Client: How does a nanobody grip a helical surface where charged side chains sit beside greasy patches and bare glycines? My target is an HPt domain-containing protein from the Terrabacteria group.

Target sequence: MDREQQVKLNFLEEAEAYYDRMESALLGGRQGDGDASNLDEVLRAAHSIKGGAAMMGFTPLSRVAHRLEDFLKILRARHGLAPLATDLETLLLQGVDSLRRVNQQHRLGRVVEESWLEREVYPPLRH

Starting nanobody: QVQLVESGGGLVQAGGSLRLSCAASGYTDDIDNMGWFRQAPGKEREGVAAMLFYFNTALYADSVKGRFTISRDKGKNTVYLQMDSLKPEDTATYYCAADVWDSDGDGWDHWGQGTQVTVSS

The two are predicted to dock like this:
Amino acid sequence: MDREQQVKLNFLEEAEAYYDRMESALLGGRQGDGDASNLDEVLRAAHSIKGGAAMMGFTPLSRVAHRLEDFLKILRARHGLAPLATDLETLLLQGVDSLRRVNQQHRLGRVVEESWLEREVYPPLRH
Amino acid sequence: QVQLVESGGGLVQAGGSLRLSCAASGYTDDIDNMGWFRQAPGKEREGVAAMLFYFNTALYADSVKGRFTISRDKGKNTVYLQMDSLKPEDTATYYCAADVWDSDGDGWDHWGQGTQVTVSS
């Protein structure tokens, strides 16, 4: 694998740490400190991944990050600083897992079809 | 509102170097990513390099890896693109762009006016 291919794979490998940070922020958001800032952290992370994936040409990954960003914006508007209900936390964790699943498809060199995204990824993010 | 001003373009011989700067002003606390795109005549605009501020990570297009380095000066809201080992195919208008938090678009919605880089053989 030449140096240019190694850099693209490094982005996808580094992105695993991004998903870990998002998950940790979601699980820690039930603590008193940082509840609103934890949701804002996850939202800013999703926004950042959307931009990075778009520049690197990982359009499916960018689209999933965009959907998660939209969902997080709705939750922020509805809940403000309040702790999230467990079912909403579960949906957000499923959203992060959707990023991991698409990220893994890219790492395996697979073409991520829009039909696969519609069936397997987008339904949890529609709400 | 965010305004972006590029500088540092010019004419250089192949193998040479240039350093581009992009200074951001306005409501800059909401910038999550800054980066460089380029467009040669008759071609589509393409991403060159980006800094993801939240993750403190640099990204590069395959065509410039190992030759270009993006960096930032957070105190001045400025990003730099160090371009080394320039080739004639790097000739393009280079645009600074910003990805502002809480924008409703597809991202990369703030753009500078562009600076010309011309690499002669």

Consultant: It has to cover the nonpolar parts without stranding charges away from water. Every structure and binding effect here is predicted, and none of these binders has been made or tested. Numbering is sequential along each chain, with no antibody scheme. The starting design is the first running best.

Client: For the first trial, is predicted binding worse or better with G105S+W108N, both in the binder's CDR3?

Consultant: Much worse, by prediction, with no reliable pose. G105 only grazes the target, but W108 covers target G51 and M55 and hydrogen bonds to the G51 backbone. A small asparagine probably cannot replace that broad ring.

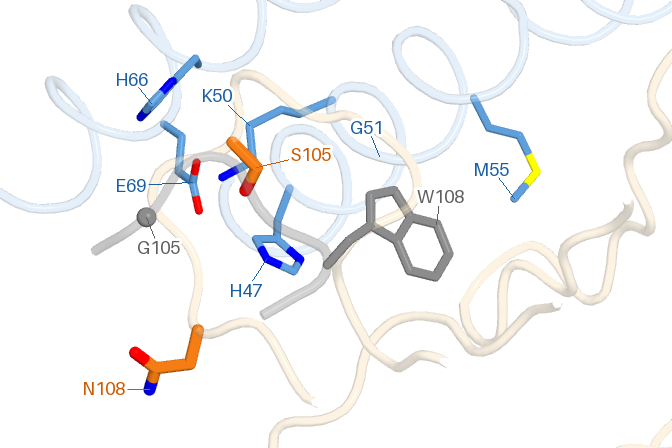
G105S+W108N laid onto the earlier pose near target G51, M55 and H66, with old side chains gray, new ones orange and target residues blue. In every panel, a dashed line is a polar contact in that particular model; the description keeps to bonds found in a majority of the models.

Client: Is Y54K+G107W predicted to bind more weakly than the running best, or more strongly?

Consultant: Far more weakly, according to the model; no convincing complex emerges. Y54, in CDR2, lies against target R21, E41, R44 and A45, where lysine may be repelled by the arginines. Tryptophan also adds bulk at CDR3's G107, which skims target K50.

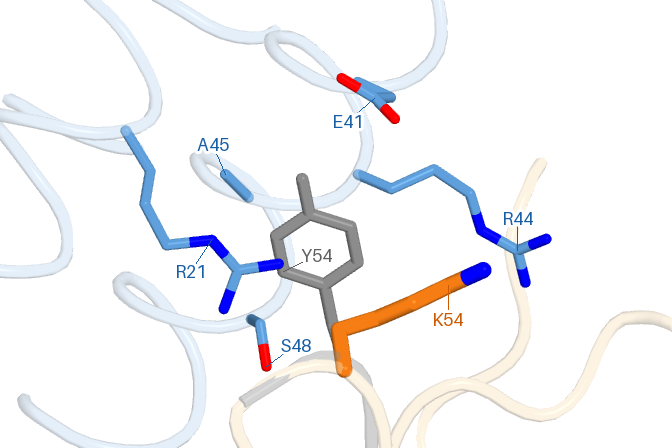
Y54K laid onto the earlier pose near target R21, E41, R44 and A45.

Client: Does D102G+W108F strengthen the binder's modelled hold?

Consultant: No, predicted binding gets much weaker and the placement is uncertain. Glycine removes the CDR3 salt bridge to target R76, while phenylalanine lacks the ring NH that W108 can offer target G51. Either loss could matter.

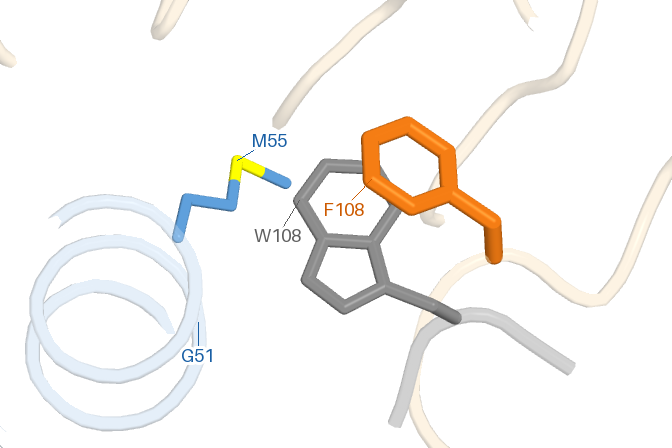
W108F beside target G51 and M55.

Client: With Y54R+D99R, would the computed complex be more or less stable?

Consultant: Far less stable, the prediction says, with no settled arrangement. D99, in CDR3, hydrogen bonds to target H47. Replacing it and Y54 with arginines plausibly disrupts that bond and brings positive charge to an already basic surface.

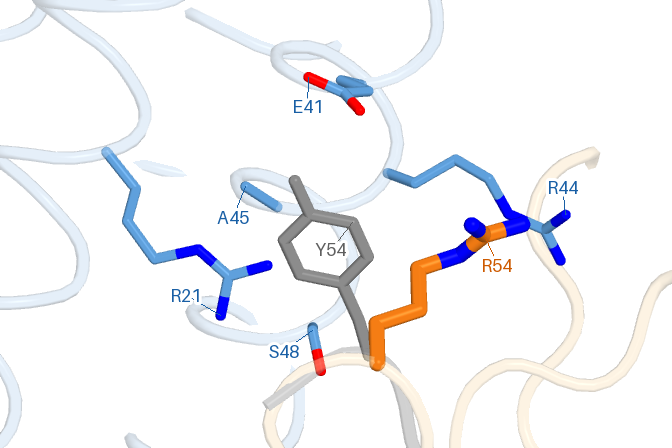
Y54R laid onto the earlier pose near target R21, E41 and R44.

Client: Is D30N+A50I expected to enhance binding?

Consultant: No, it sharply reduces predicted binding and leaves the pose unresolved. CDR1's D30 just brushes target R44, while CDR2's A50 sits against target M55. Isoleucine may be too bulky there, though the lost charge could also contribute.

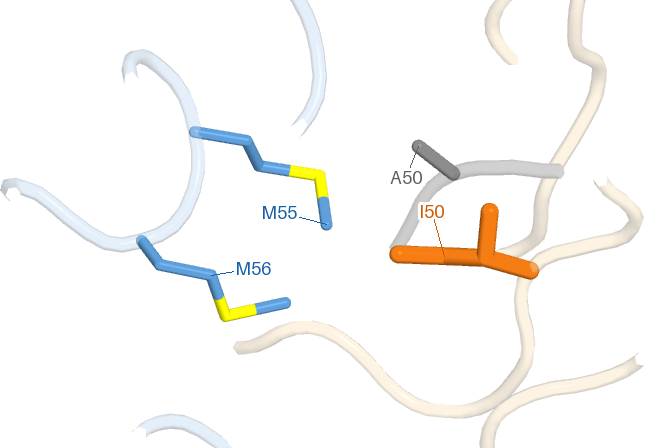
A50I beside target M55 and M56.

Client: Is computed binding worse or better with L59Y+D104E?

Consultant: Much worse in the model, which finds no dependable fit. CDR2's L59 nestles against target F11 and M56, and CDR3's D104 forms a salt bridge with target K73. Tyrosine might crowd that greasy patch, or the longer acid might misplace its charge.

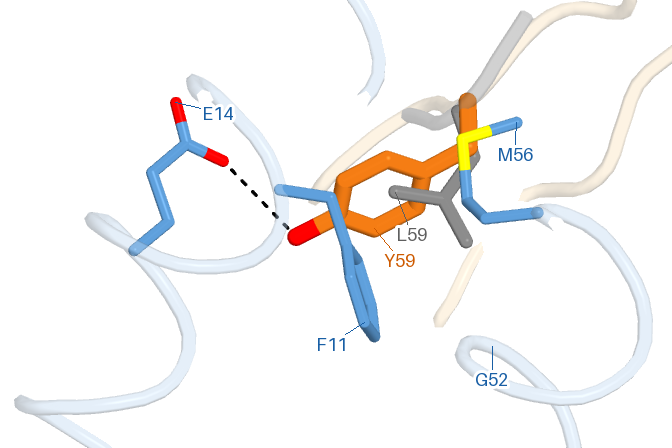
L59Y beside target F11, E14, G52 and M56.

Client: Would D32T+F55L be expected to bind more weakly or more strongly?

Consultant: More strongly, by prediction, so this becomes the running best. In CDR1, T32 gives up the salt bridge to target R44 but still touches and hydrogen bonds to H47. In CDR2, L55 keeps target Y18 and R21, leaves A45, S48 and I49, and reaches A17. Binder Y54 now meets Y18 too. The smaller leucine may let the loop settle against that tyrosine, but neither mutation is isolated.

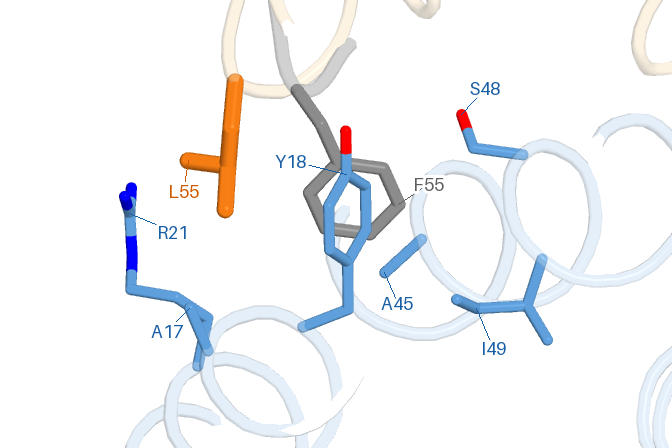
F55L among target A17, Y18, R21, A45, S48 and I49.

Client: Does Y54E+D104T strengthen the predicted hold?

Consultant: No, computed binding is far weaker, without a credible pose. Glutamate replaces a ring that leans on target Y18 and hydrogen bonds to E41, so it may lose nonpolar contact and repel that acid. Threonine also forfeits the salt bridge to target K73.

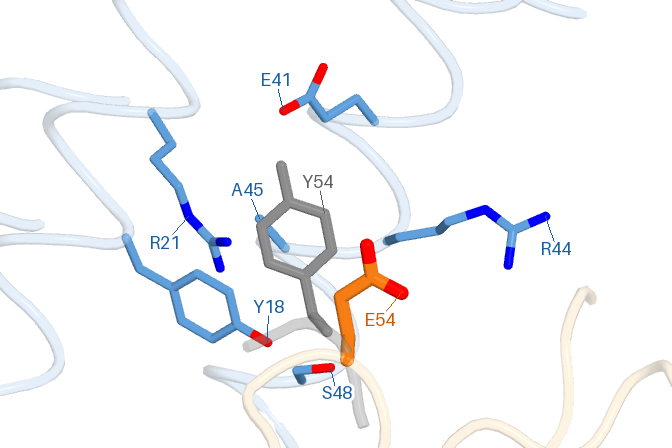
Y54E near target Y18, R21, E41 and R44.

Client: Would T57I+D106Y make the predicted complex more or less stable?

Consultant: Much less stable, as modelled, with no clear docking position. CDR2's T57 touches target E14 and Y18 and hydrogen bonds to the latter; isoleucine has no hydroxyl to offer. CDR3's D106 is only loosely near target K50 and H66, so tyrosine's effect is hard to judge.

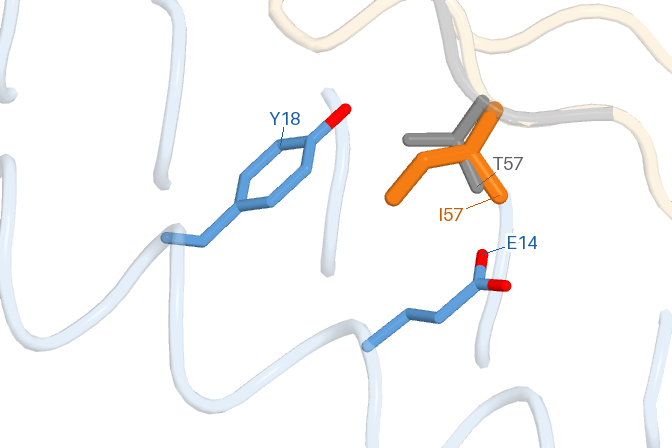
T57I beside target E14 and Y18.

Client: Does T57K+D99Q enhance modelled binding?

Consultant: No, predicted binding drops steeply, and the binder has no trustworthy placement. Both original residues make hydrogen bonds, to target Y18 and H47 respectively. The replacements are polar but longer, which may spoil the geometry.

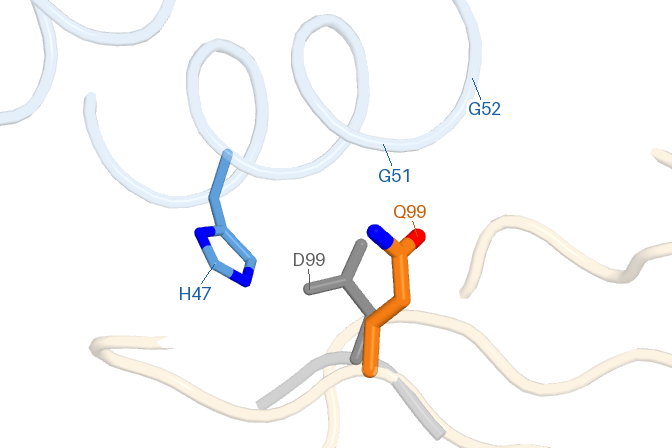
D99Q near target H47, G51 and G52.

Client: Is binding expected to be worse or better with L55I+D106S?

Consultant: Far worse, by prediction, with no reliable pose. Isoleucine branches closer to the backbone than leucine and might fit poorly against target A17, Y18 and R21. Serine removes a negative charge near target K50. The contacts don't explain so large a drop.

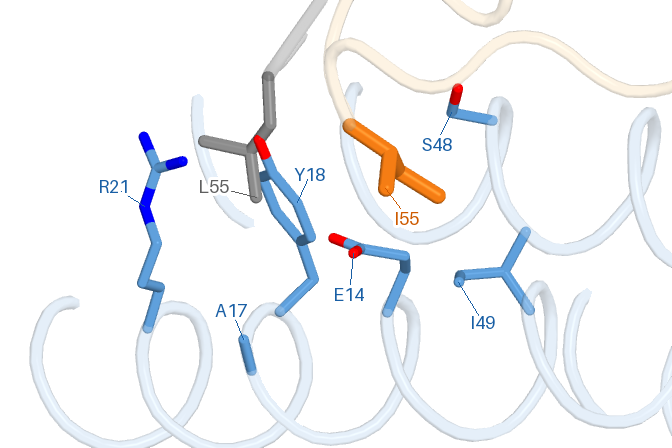
L55I near target A17, Y18 and R21.

Client: Is A50S+D106T predicted to bind more weakly or more strongly?

Consultant: More weakly, as computed. S50 still meets target M55, and T106 grazes K50. Binder N33 gains contact with target S48, but framework F37 loses M55. A hydroxyl may suit that greasy spot poorly, or the missing acid at 106 may be responsible.

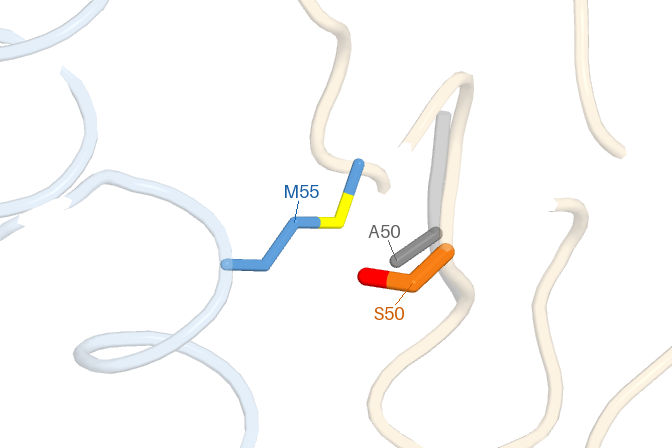
A50S beside target M55.

Client: Is Y54L+W101I expected to strengthen the hold?

Consultant: Yes, it strengthens predicted binding, and both mutations join the running best. L54 keeps target Y18 and A45 while letting go of R21 and E41. CDR3's I101 keeps target L43 and R44, leaves H47 and R76, and adds a backbone hydrogen bond to K73. Binder G105 gains one to target H66, though D99 loses its bond to H47. Smaller nonpolar side chains perhaps let the backbone sit closer.

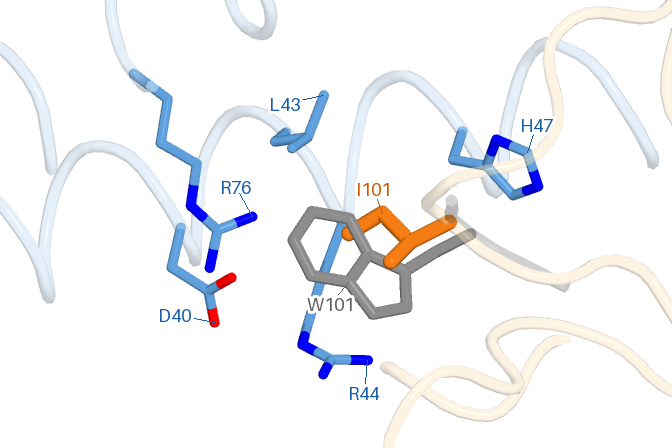
W101I near target L43, R44, H47 and R76.

Client: Would I101W+S103P make the computed complex more or less stable?

Consultant: Far less stable, the model says. The restored tryptophan touches only target L43, and both CDR3 positions lose their backbone hydrogen bonds to K73. Binder D99 regains its bond to target H47, but T32 loses its own, and G105 loses one to K50. Proline has no backbone NH and restricts the chain, so it may distort the loop, though tryptophan could share the blame.

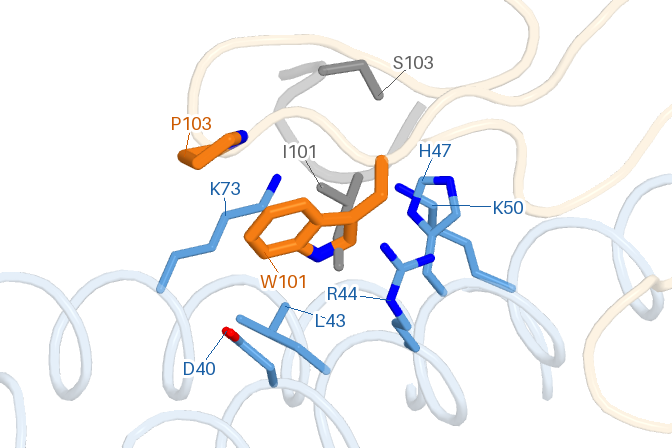
I101W+S103P near target L43, R44, H47 and K73.

Client: Does D30E+L54D enhance computed binding?

Consultant: No, it greatly reduces predicted binding. E30 makes no steady contact. D54 keeps target Y18 and gains a salt bridge to R44 and a backbone hydrogen bond to R21, but leaves A45. Meanwhile, binder T57 loses target Y18, and W108 loses M55. The new charge pairing may pull the binder away from more valuable contacts.

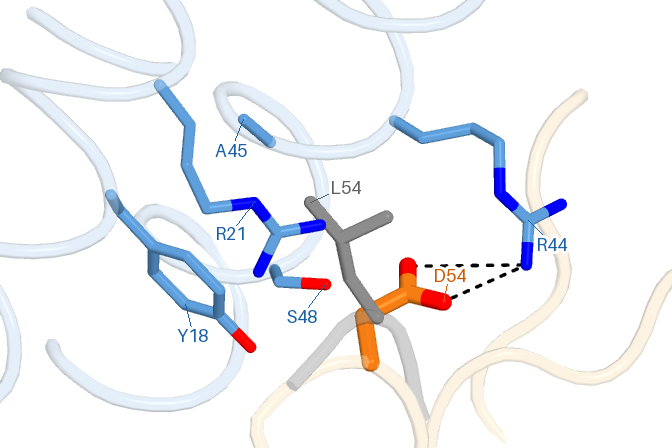
L54D near target Y18, R21, R44 and A45.

Client: Is predicted binding worse or better with T32F+N33D?

Consultant: Much worse, as computed, with no convincing complex. Phenylalanine lacks the hydroxyl with which T32 can bond to target H47. Its CDR1 neighbor N33 now only skims target H47, S48 and G51, and an aspartate there might be shielded from water without a good partner.

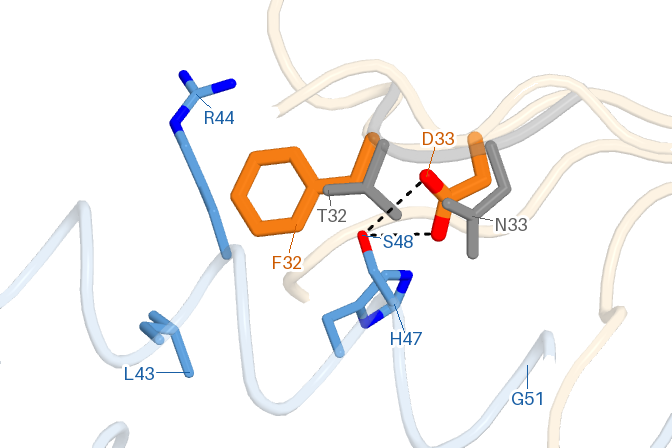
T32F+N33D near target R44, H47, S48 and G51.

Client: Would N33Y+D102E be expected to bind more weakly or more strongly?

Consultant: More strongly, by prediction, making this the running best. Y33 rests against target H47, S48 and G51, plausibly filling space that asparagine leaves open. By this point D102 makes only a faint contact with target K73, whereas the longer E102 forms a salt bridge with R76. Binder D99 recovers its bond to target H47, and D104 gains a K73 salt bridge and a backbone hydrogen bond to H66. The credit belongs to the pair.

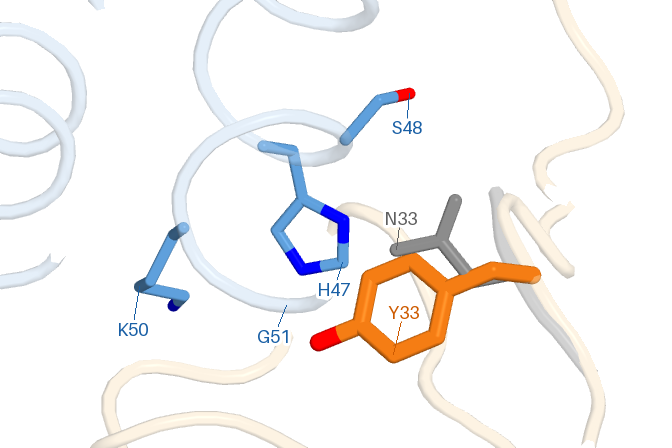
N33Y beside target H47, S48, K50 and G51.

Client: Does S103D+W108F strengthen the modelled hold?

Consultant: No, predicted binding gets much weaker. D103 loses the backbone hydrogen bond to target K73. F108 keeps target M55 but neither covers nor bonds to G51. Binder E102 also loses its R76 salt bridge, D104 its bond to H66, and Y33 its contact with S48. Either mutation might unseat CDR3.

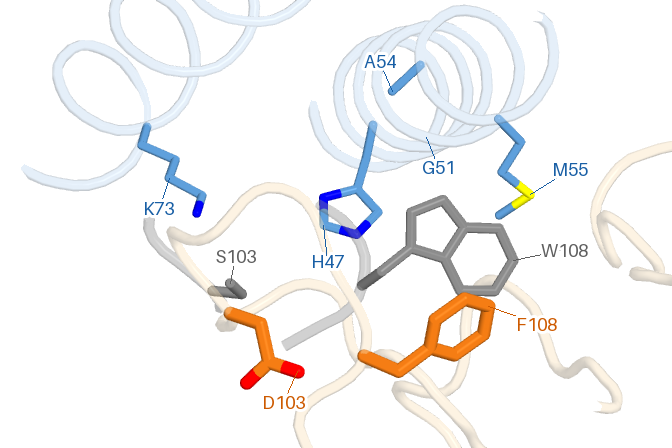
S103D+W108F near target H47, G51, M55 and K73.

Client: Which design is best overall?

Consultant: The one carrying D32T+N33Y+Y54L+F55L+W101I+D102E. Its predicted binding is far better than the starting design's, and its modelled interface is confident.

Final sequence: QVQLVESGGGLVQAGGSLRLSCAASGYTDDITYMGWFRQAPGKEREGVAAMLFLLNTALYADSVKGRFTISRDKGKNTVYLQMDSLKPEDTATYYCAADVIESDGDGWDHWGQGTQVTVSS

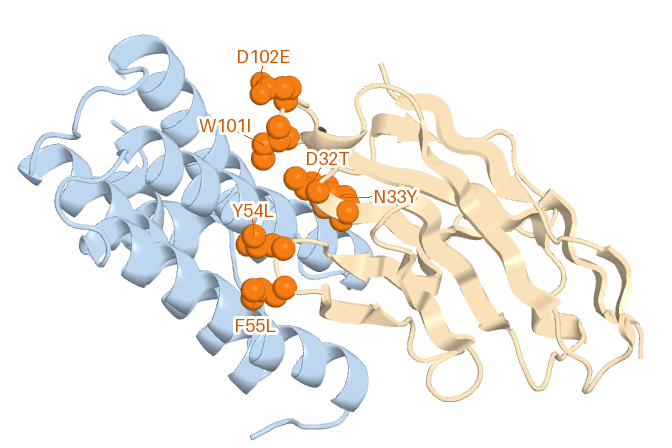
The whole final complex, with the target pale blue, the binder pale orange and side chains that differ from the start as orange spheres.

Client: So what does this target want from a binder?

Consultant: The mutations come in pairs, so individual preferences are inferences. The predictions favor compact nonpolar side chains against the target's helices: binder L54 and L55 around target Y18, L59 against F11 and M56, and I101 against L43 and R44. Target M55 is covered by binder F37, a small A50 and W108, whose ring also covers and hydrogen bonds to G51. Binder Y33 lies over the neighboring H47 and S48.

They also favor short hydrogen-bonding side chains, with binder T32 and D99 at target H47 and T57 at Y18. In CDR3, acids at 102 and 104 pair with target R76 and K73, D106 bonds to H66, and the loop's backbone bonds to H47, K50, H66 and K73.

The predictions argue against either charge at binder position 54, bulk at 32 or 50, and replacing T57, D99, S103, D106 or W108 with the residues tried. A new salt bridge appears to be a poor trade if the surrounding contacts come apart.